# Antibody edits against a BrnT family toxin

Target, a bacterial BrnT family toxin: MQFEWDEAKNLENVRKHEIDFADVPEIFEGPMLIELDERFNYGEDRWFGIGLLGNGVAVVVWIERQNDVIRIISARRANRHERQRLKQYLSY

Starting antibody Fv, numbered sequentially along each chain: VH: EVQLVQSGAEVKKPGESLKISCKGSGYSFIYYPIAWVRQMPGKGLEWMGMIYPHSGETRYSPSFQGQVTISADKSITTAYLQWSSLKASDTAMYYCARVHQPSLTAMGYWGQGTLVTVSS VL: DIVMTQTPLSSPVTLGQPASISCRSSQSVLSRDGIIYLSWLQQRPGQPPRLLIYKASNRFSGVPDRFSGSGAGTDFTLKISRVEAEDVGVYYCMQLFQEPFTFGGGTKVEIK

Folding the sequences together gives this model.
């Protein structure tokens, strides 16, 4: 699995969410609650995932490309509802 | 060029311990769960459980919870299946398989199998 | 637990003729996002399992196009359009929708 992103979007993500996309690959090392992101507008499907990042829970949006390449679109800390969803998923 | 290479066949007696291995290569080991699957002689396939190699988090089928231990050593890209005390009923072929991440939609790559024979 | 039921248990076929294998799940394996967590595996004699089909209808890399999967809900079918000698073996369906992940009992394909 390899990772790519737009650096301008990464800088914006760091300013808005205090998460650098360079740290996001960690979320793919463990279990995630995953679904299609219903907010996609053009072409490729986007995926939404809730998983563990550092000492907390994060939400990541990505596009899965060919040859096991993950294009990171956004990353933020999970809210209380999203953390509860992951906790329930991991219990089963 | 994804490969899962398992340790060799084992002949054991009841009550002995055993740890078998599954070494992954040709991919980023820490991003994909490794599942263990049992096939008893002349029988079908049974999912025993899986491990997320980076965190060490394991998930077990209820039928195997407490019967085996699944572990991994990410520094040598290897997953393990372990018994503390073998029974004759543990005689089977054991496979490891890589589970697709992030969506868990497939077990696309399989090891060659490890035959475990437990007899008096 | 999701029970996977395969029919037939054995499917003797003449070379070059089609084969069809059925799998029924005790409950749906379709996520609300429209992903079907149903796979088909082939196990040739003396070999490990090999992935043929995932997400009900997607052929895995290197799988010949004579293998096809179909179905939705709880009823799934693997078809071999023209059976070859190398297709002898046991075929399993498998769900990855809900833990514990479960397999069908297998269908043996053999040449008459």
């Amino acid at each position: 699995m390899q990772f790519e992103w737009d650096e301008a979007k990464n800088l914006e993500n760091v300013r808005k969410h205090e998460i650098d996309f360079a740290d996001v690959p960690e979320i793919f090392e463990g279990p995630m609650l995953i679904e299609l992101d219903e907010r996609f507008n053009y072409g490729e499907d986007r995926w939404f995932g809730i998983g563990l990042l550092g000492n907390g829970v994060a939400v990541v949006v990505w596009i899965e490309r060919q040859n096991d390449v993950i294009r990171i679109i956004s990353a933020r800390r999970a809210n209380r509802h999203e953390r509860q969803r992951l906790k329930q998923y991991l219990s089963y | 060029e994804v490969q899962l290479v398992q340790s060799g066949a084992e002949v054991k007696k009841p009550g002995e311990s055993l740890k078998i291995s599954c070494k992954g290569s040709g991919y980023s080991f820490i991003y994909y769960p490794i599942a263990w699957v049992r096939q008893m002689p002349g029988k079908g396939l049974e999912w025993m459980g899986m491990i997320y190699p980076h965190s060490g988090e394991t998930r077990y089928s209820p039928s195997f919870q407490g019967q085996v231990t699944i572990s991994a050593d990410k520094s040598i890209t290897t997953a393990y299946l372990q018994w503390s005390s073998l029974k004759a009923s543990d005689t089977a072929m054991y496979y490891c398989a890589r589970v697709h991440q992030p969506s868990l939609t497939a077990m696309g790559y399989w090891g060659q199998g490890t035959l475990v024979t437990v007899s008096s | 637990d999701i029970v996977m039921t395969q029919t037939p248990l054995s499917s003797p076929v003449t070379l070059g003729q089609p084969a069809s294998i059925s799998c029924r799940s005790s409950q749906s394996v379709l996520s609300r996002d429209g992903i079907i967590y149903l796979s088909w595996l082939q196990q040739r004699p003396g070999q490990p399992p090999r992935l043929l089909i995932y997400k009900a209808s997607n052929r895995f890399s290197g799988v010949p196009d004579r293998f096809s999967g179909s179905g939705a809900g709880t009823d799934f079918t693997l078809k071999i359009s023209r059976v070859e000698a190398e297709d002898v073996g046991v075929y399993y369906c498998m769900q990855l929708f809900q833990e514990p992940f479960t397999f069908g009992g297998g269908t043996k394909v053999e040449i008459k």

All structures and changes in binding described here are computed predictions, not measurements.

## Heavy-chain loops CDR-H1 and CDR-H2

Problem: With the starting antibody as the working design, what does heavy-chain Ser28Tyr in CDR-H1 do?

Solution: The design is predicted to bind worse. Serine only grazes the target's Met1, and with tyrosine the complex cannot be modelled reliably. The bulky ring may fit poorly at this edge, but no contacts confirm that. Ser28 stays.

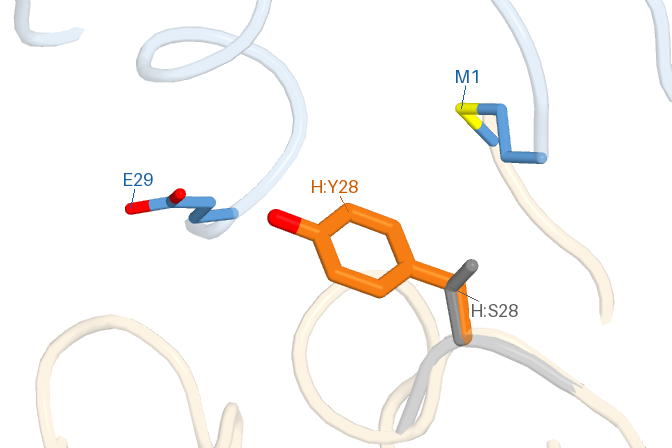
Heavy-chain Ser28Tyr is overlaid on the earlier pose, with the old side chain gray, the new one orange, and target Met1 and Glu29 blue. Each close-up shows one of several predicted models, with close polar atoms joined by dashes; a bond that most other predictions lack is treated as absent in the text.

Problem: How does heavy-chain Tyr32Asn, further along the loop, fare?

Solution: The calculation disfavors it, so Tyr32 remains. Tyrosine rests against the target's Met1, a contact the shorter asparagine may be unable to make, though the new design has no dependable pose to inspect.

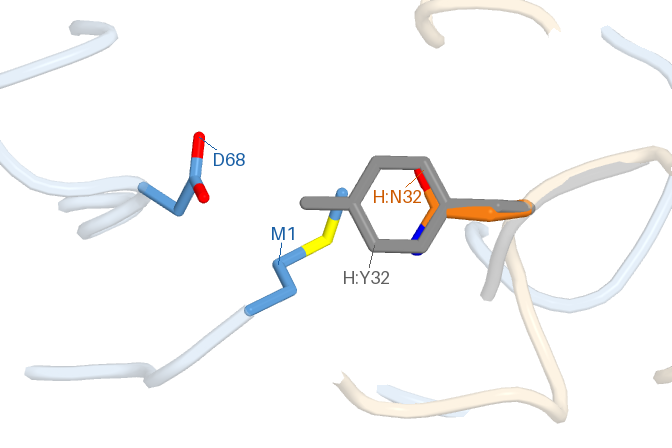
Heavy-chain Tyr32Asn is overlaid on the earlier pose near target Met1 and Asp68.

Problem: What follows from heavy-chain Glu57Phe in CDR-H2?

Solution: This design is predicted to bind more tightly and becomes the working design. Glutamate touches the target's Pro31, while phenylalanine reaches both Pro31 and Leu90. These nonpolar side chains probably suit a hydrophobic ring better than a carboxylate, which is costly to remove from water.

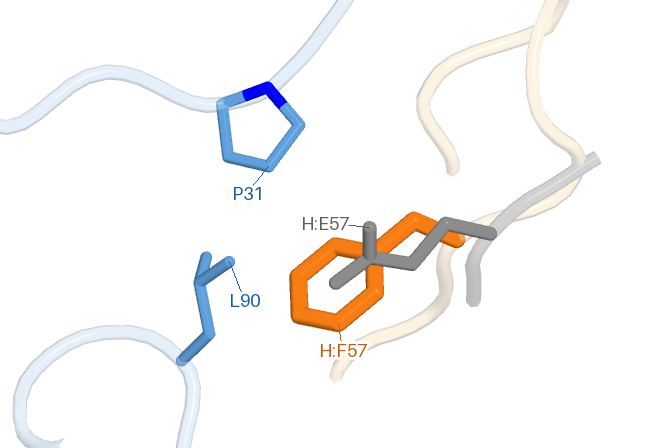
Heavy-chain Glu57Phe is shown with target Pro31 and Leu90.

Problem: Back in CDR-H1, what is the effect of heavy-chain Tyr31Val?

Solution: Binding is predicted to be far weaker, and the edit is dropped. Tyrosine lies against the target's Met1, Phe3, Phe28 and Glu29, whereas valine yields no trustworthy pose. Although hydrophobic, valine is probably too short to cover this broad, partly aromatic patch.

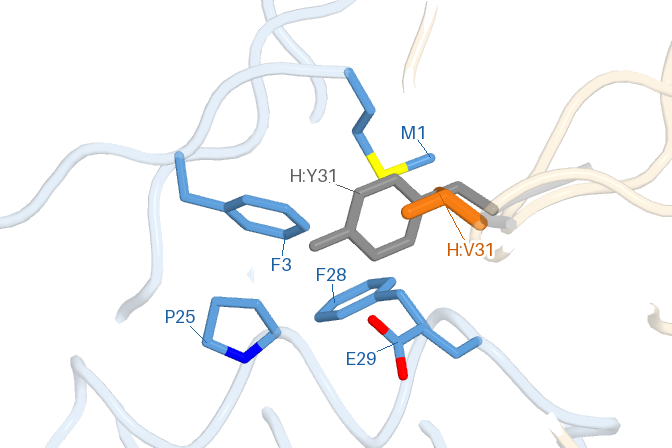
Heavy-chain Tyr31Val is shown with target Met1, Phe3, Pro25, Phe28 and Glu29.

## Light-chain CDR-L1 and heavy-chain CDR-H2

Problem: How does light-chain Ile35Thr in CDR-L1 compare with the working design?

Solution: It is predicted to be about neutral and is not kept. Isoleucine leans on the target's Trp47, which threonine hardly reaches. Elsewhere, heavy-chain Tyr32 gains a hydrogen bond to target Asp68, and light-chain Asp33 no longer sits close to the like charge of target Glu35. These shifts may offset the lost packing.

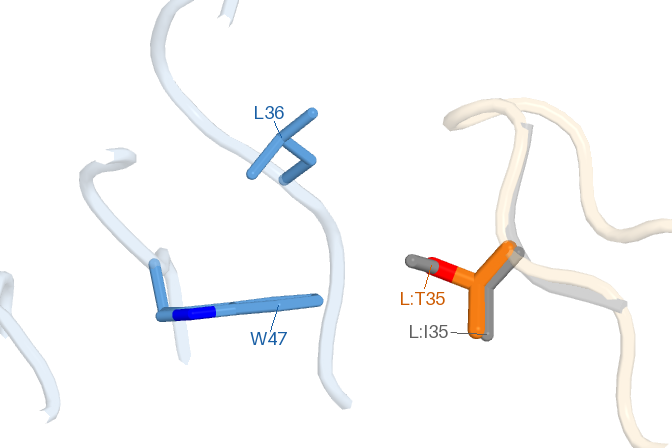
Light-chain Ile35Thr is shown with target Leu36 and Trp47.

Problem: What happens with heavy-chain His54Leu in CDR-H2?

Solution: The design is inferior by the score, so His54 stays. Histidine touches the target's Glu29 and forms a hydrogen bond with it. With leucine the antibody's placement is uncertain, plausibly because a pure hydrocarbon offers that acid no polar partner.

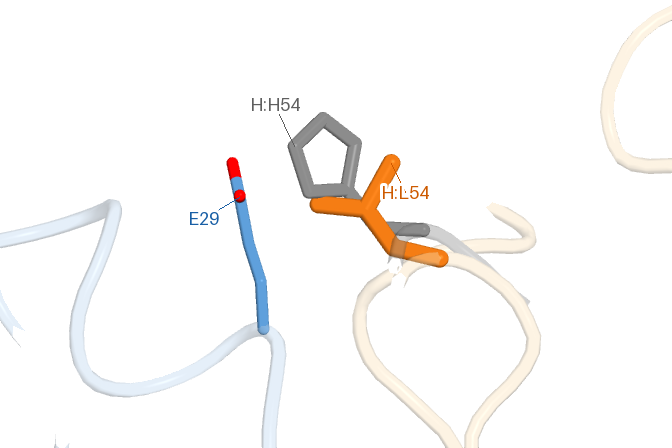
Heavy-chain His54Leu appears beside target Glu29.

Problem: What does heavy-chain Phe57Met do by exchanging a ring for a flexible chain?

Solution: Predicted binding is about the same, and Phe57 is retained. Methionine meets the target's Pro31 and Leu90 as phenylalanine does, while heavy-chain Tyr32 gains a hydrogen bond to target Asp68. Position 57 seems to need a sizeable nonpolar side chain, aromatic or not.

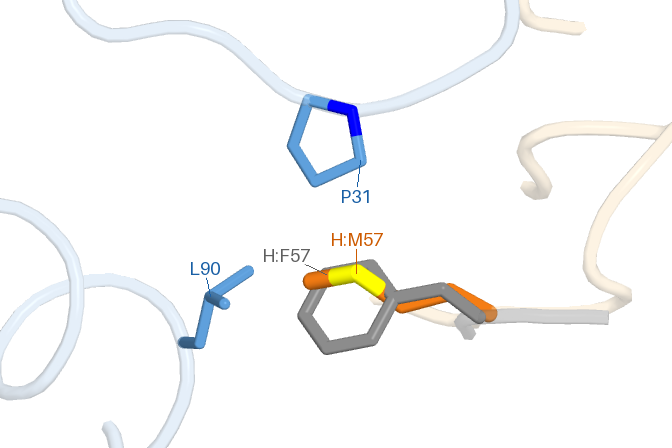
Heavy-chain Phe57Met is shown with target Pro31 and Leu90.

## Heavy-chain loops CDR-H3 and CDR-H2

Problem: How does heavy-chain Ser103His in CDR-H3 fare?

Solution: It is predicted to bind far better and becomes the working design. Serine contacts the target's Trp47; histidine keeps that contact and also lies against Glu64, forming a hydrogen bond to it. A ring with polar nitrogens plausibly suits both the aromatic and the acidic neighbour.

The surroundings shift too. Heavy-chain His100 gives up its own bond to Glu64, and heavy-chain Tyr32 gains one to the backbone of target Met1. Light-chain Asp33 now touches Trp47 and is no longer close to the charge of target Glu35.

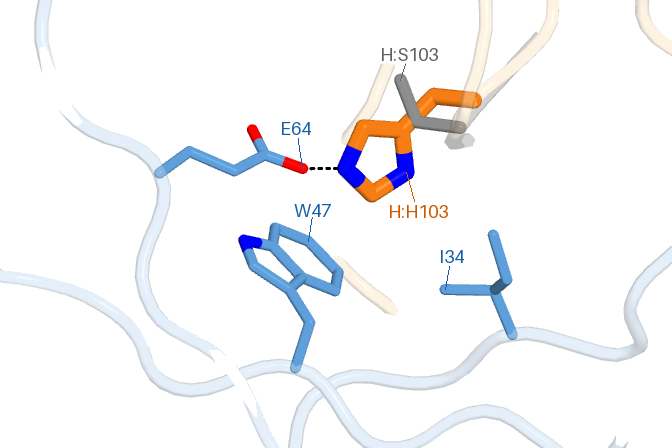
Heavy-chain Ser103His is shown with target Ile34, Trp47 and Glu64.

Problem: What comes of heavy-chain Tyr52Asn in CDR-H2?

Solution: The edit is predicted to be strongly deleterious and is set aside. Tyrosine covers the target's Gly30 and Pro31, and no convincing complex emerges with asparagine. Glycine's exposed backbone and proline's ring often pair well with an aromatic face, which asparagine lacks.

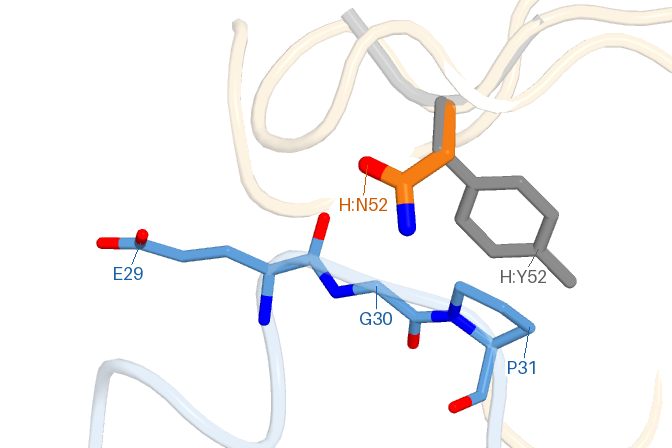
Heavy-chain Tyr52Asn is overlaid on the earlier pose near target Glu29, Gly30 and Pro31.

Problem: What about a hydrophobic replacement, heavy-chain Tyr52Ile?

Solution: This design is also predicted to bind far worse, leaving Tyr52 in place. Its pose is unresolved, but the result suggests that hydrophobicity alone cannot replace a flat ring over target Gly30 and Pro31.

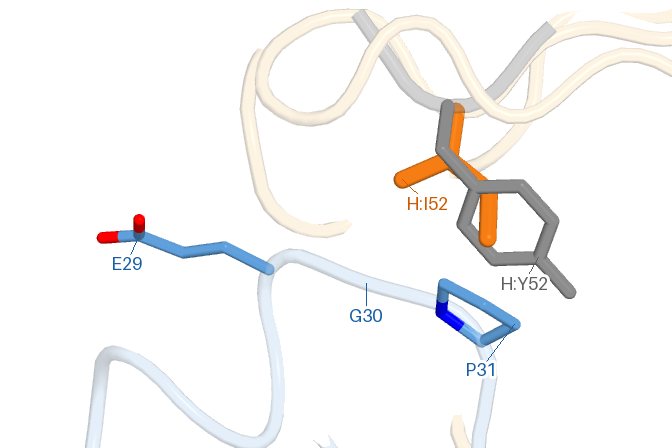
Heavy-chain Tyr52Ile is shown with target Glu29, Gly30 and Pro31.

## Heavy-chain loops around target Met1 and Phe28 to Pro31

Problem: What is the effect of heavy-chain Ile30Thr in CDR-H1?

Solution: The calculation favors it, and it joins the working design. Isoleucine merely rests against the target's Glu29, whereas threonine also forms a hydrogen bond, its hydroxyl being a likely better match for a carboxylate. Heavy-chain His54 loses its own bond to Glu29 and picks up contact with target Glu26.

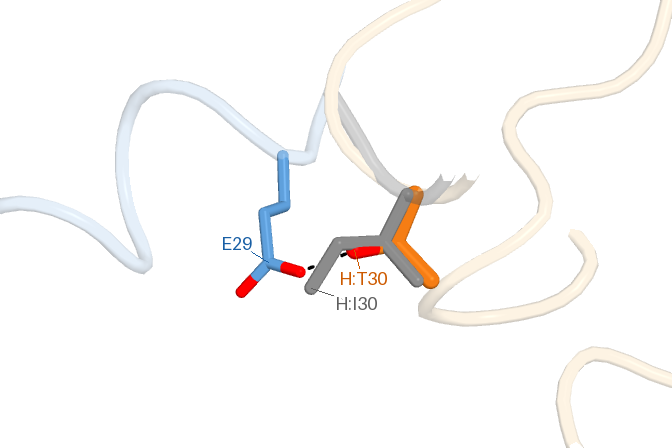
Heavy-chain Ile30Thr appears beside target Glu29.

Problem: How does heavy-chain Tyr32Asp compare with this working design?

Solution: It is predicted to bind more weakly and is not adopted. Tyrosine bonds to the backbone of target Met1, but aspartate finds no lasting partner. Heavy-chain Thr30 also loses its bond to target Glu29, and heavy-chain His54 its contact with target Glu26. Heavy-chain Tyr52 now touches Glu29 and heavy-chain Ser55 bonds to that residue's backbone, apparently without making up the loss.

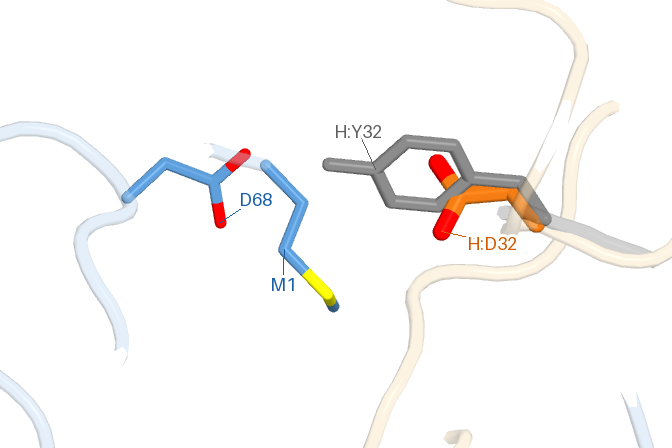
Heavy-chain Tyr32Asp is shown with target Met1 and Asp68.

Problem: What does heavy-chain Thr30His, one polar residue for another, do?

Solution: The result is inferior by the score, so Thr30 stays. Histidine still touches the target's Glu29 but lacks threonine's hydrogen bond. Heavy-chain His54 regains its bond to Glu29 and leaves target Glu26. The size and placement of the donor at position 30 seem to matter beyond polarity alone.

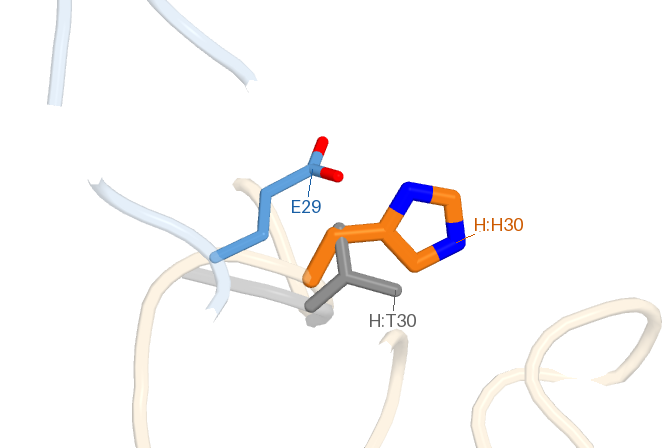
Heavy-chain Thr30His appears beside target Glu29.

Problem: How does heavy-chain Tyr52Trp in CDR-H2 fare?

Solution: The edit is predicted to be roughly neutral, and Tyr52 is kept. Tryptophan covers target Gly30 and Pro31 as tyrosine does, and heavy-chain Tyr32 adds a bond to target Asp68. This supports the idea that position 52 needs an aromatic face more than a hydroxyl.

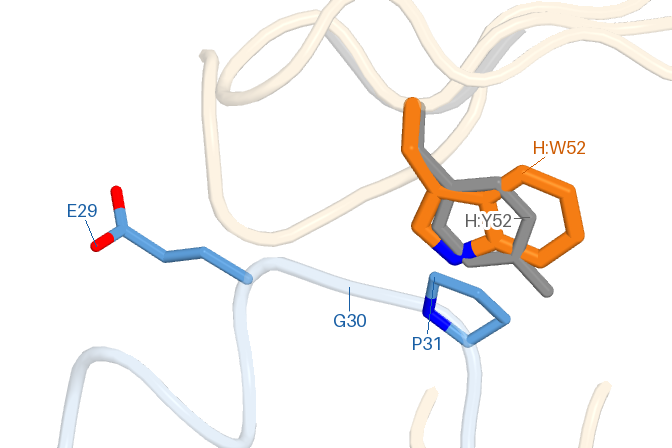
Heavy-chain Tyr52Trp is shown with target Glu29, Gly30 and Pro31.

Problem: What follows from heavy-chain Tyr32Leu in CDR-H1?

Solution: The calculation strongly disfavors it, so Tyr32 remains. Leucine loses the bond to the target's Met1 backbone and makes no stable contact. In the heavy chain, Tyr31 also parts from Met1 and His54 from target Glu26, though Arg59 gains a bond to the backbone of target Tyr89. With asparagine and aspartate also disfavored, tyrosine's combination of ring, reach and hydroxyl appears important.

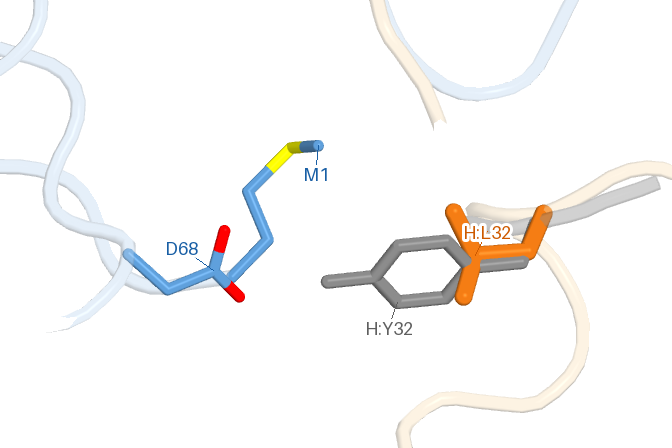
Heavy-chain Tyr32Leu is shown with target Met1 and Asp68.

Problem: What happens when heavy-chain Tyr52Arg adds a positive charge to CDR-H2?

Solution: Predicted binding is far worse, and the edit is dropped. Arginine keeps tyrosine's contacts with target Gly30 and Pro31 and even bonds to the Gly30 backbone, while heavy-chain His54 loses touch with target Glu26. The contacts do not explain so large a decline; the cost of partly burying a charge is one possibility.

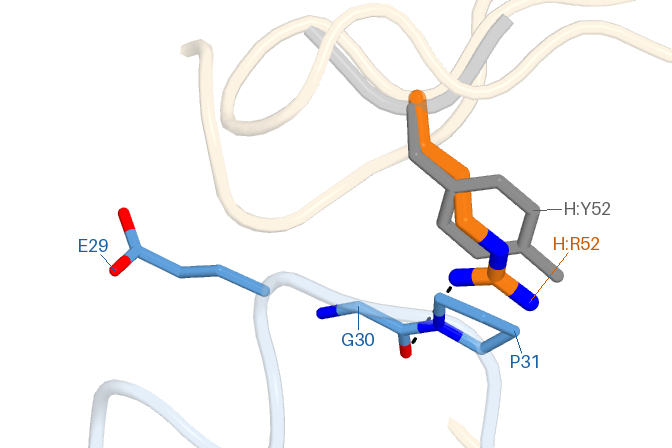
Heavy-chain Tyr52Arg is shown with target Glu29, Gly30 and Pro31.

Problem: What is the effect of heavy-chain Pro102His in CDR-H3?

Solution: The design is predicted to bind much more weakly, so Pro102 stays. Proline sits against the target's Trp62, whereas histidine meets Met1, Phe28 and Ile34 instead. Heavy-chain Tyr32 gains a bond to target Asp68, and heavy-chain His54 leaves target Glu26. The new contacts may be worth less than proline's fit against Trp62 and its stiffening of the loop.

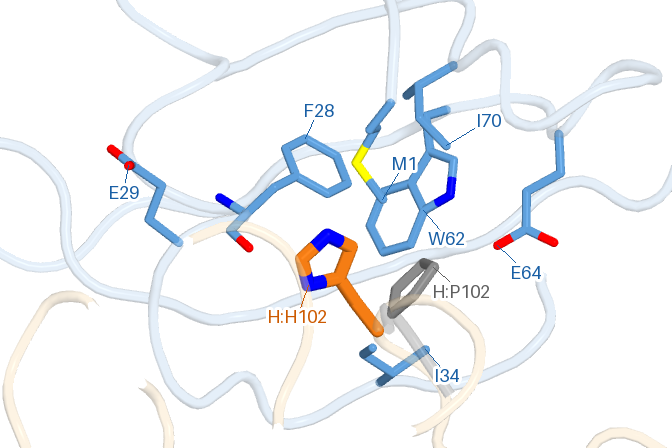
Heavy-chain Pro102His is shown among target residues including Met1, Phe28, Ile34 and Trp62.

## The whole interface

The best design of the series carries heavy-chain Ile30Thr + Glu57Phe + Ser103His and is predicted to bind far better than the start, with a confidently modelled interface.

Final design: VH: EVQLVQSGAEVKKPGESLKISCKGSGYSFTYYPIAWVRQMPGKGLEWMGMIYPHSGFTRYSPSFQGQVTISADKSITTAYLQWSSLKASDTAMYYCARVHQPHLTAMGYWGQGTLVTVSS VL: DIVMTQTPLSSPVTLGQPASISCRSSQSVLSRDGIIYLSWLQQRPGQPPRLLIYKASNRFSGVPDRFSGSGAGTDFTLKISRVEAEDVGVYYCMQLFQEPFTFGGGTKVEIK

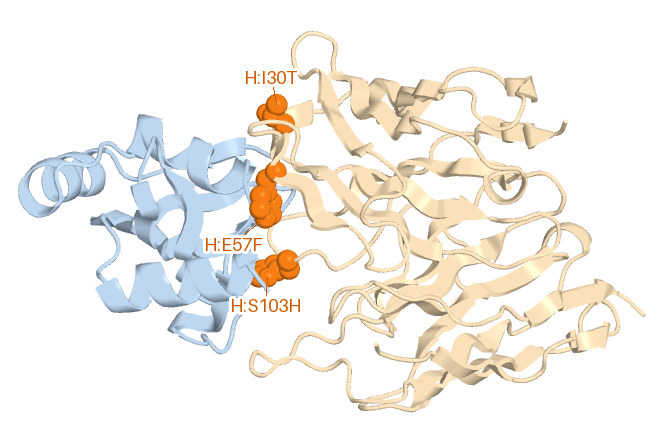
The final complex has the target in pale blue, the antibody in pale orange, and side chains that differ from the start as orange spheres.

In the heavy chain, the predictions favor aromatic residues at the heart of the interface: Tyr31 on the target's Met1, Phe3 and Phe28 patch, Tyr32 reaching the Met1 backbone, and tyrosine or tryptophan at 52 over Gly30 and Pro31. They also favor phenylalanine or methionine at heavy-chain 57, beside target Pro31 and Leu90, and heavy-chain Pro102 against target Trp62.

Near the target's acids, the predictions prefer well-placed polar groups: heavy-chain Thr30 and His54 at Glu29, and heavy-chain His103 at Glu64 and neighbouring Trp47. Light-chain 35 accepts isoleucine or threonine. The heavy-chain choices they disfavor are smaller residues at 31 and 32, nonaromatic ones at 52, tyrosine at 28, leucine at 54, glutamate at 57 and histidine at 102.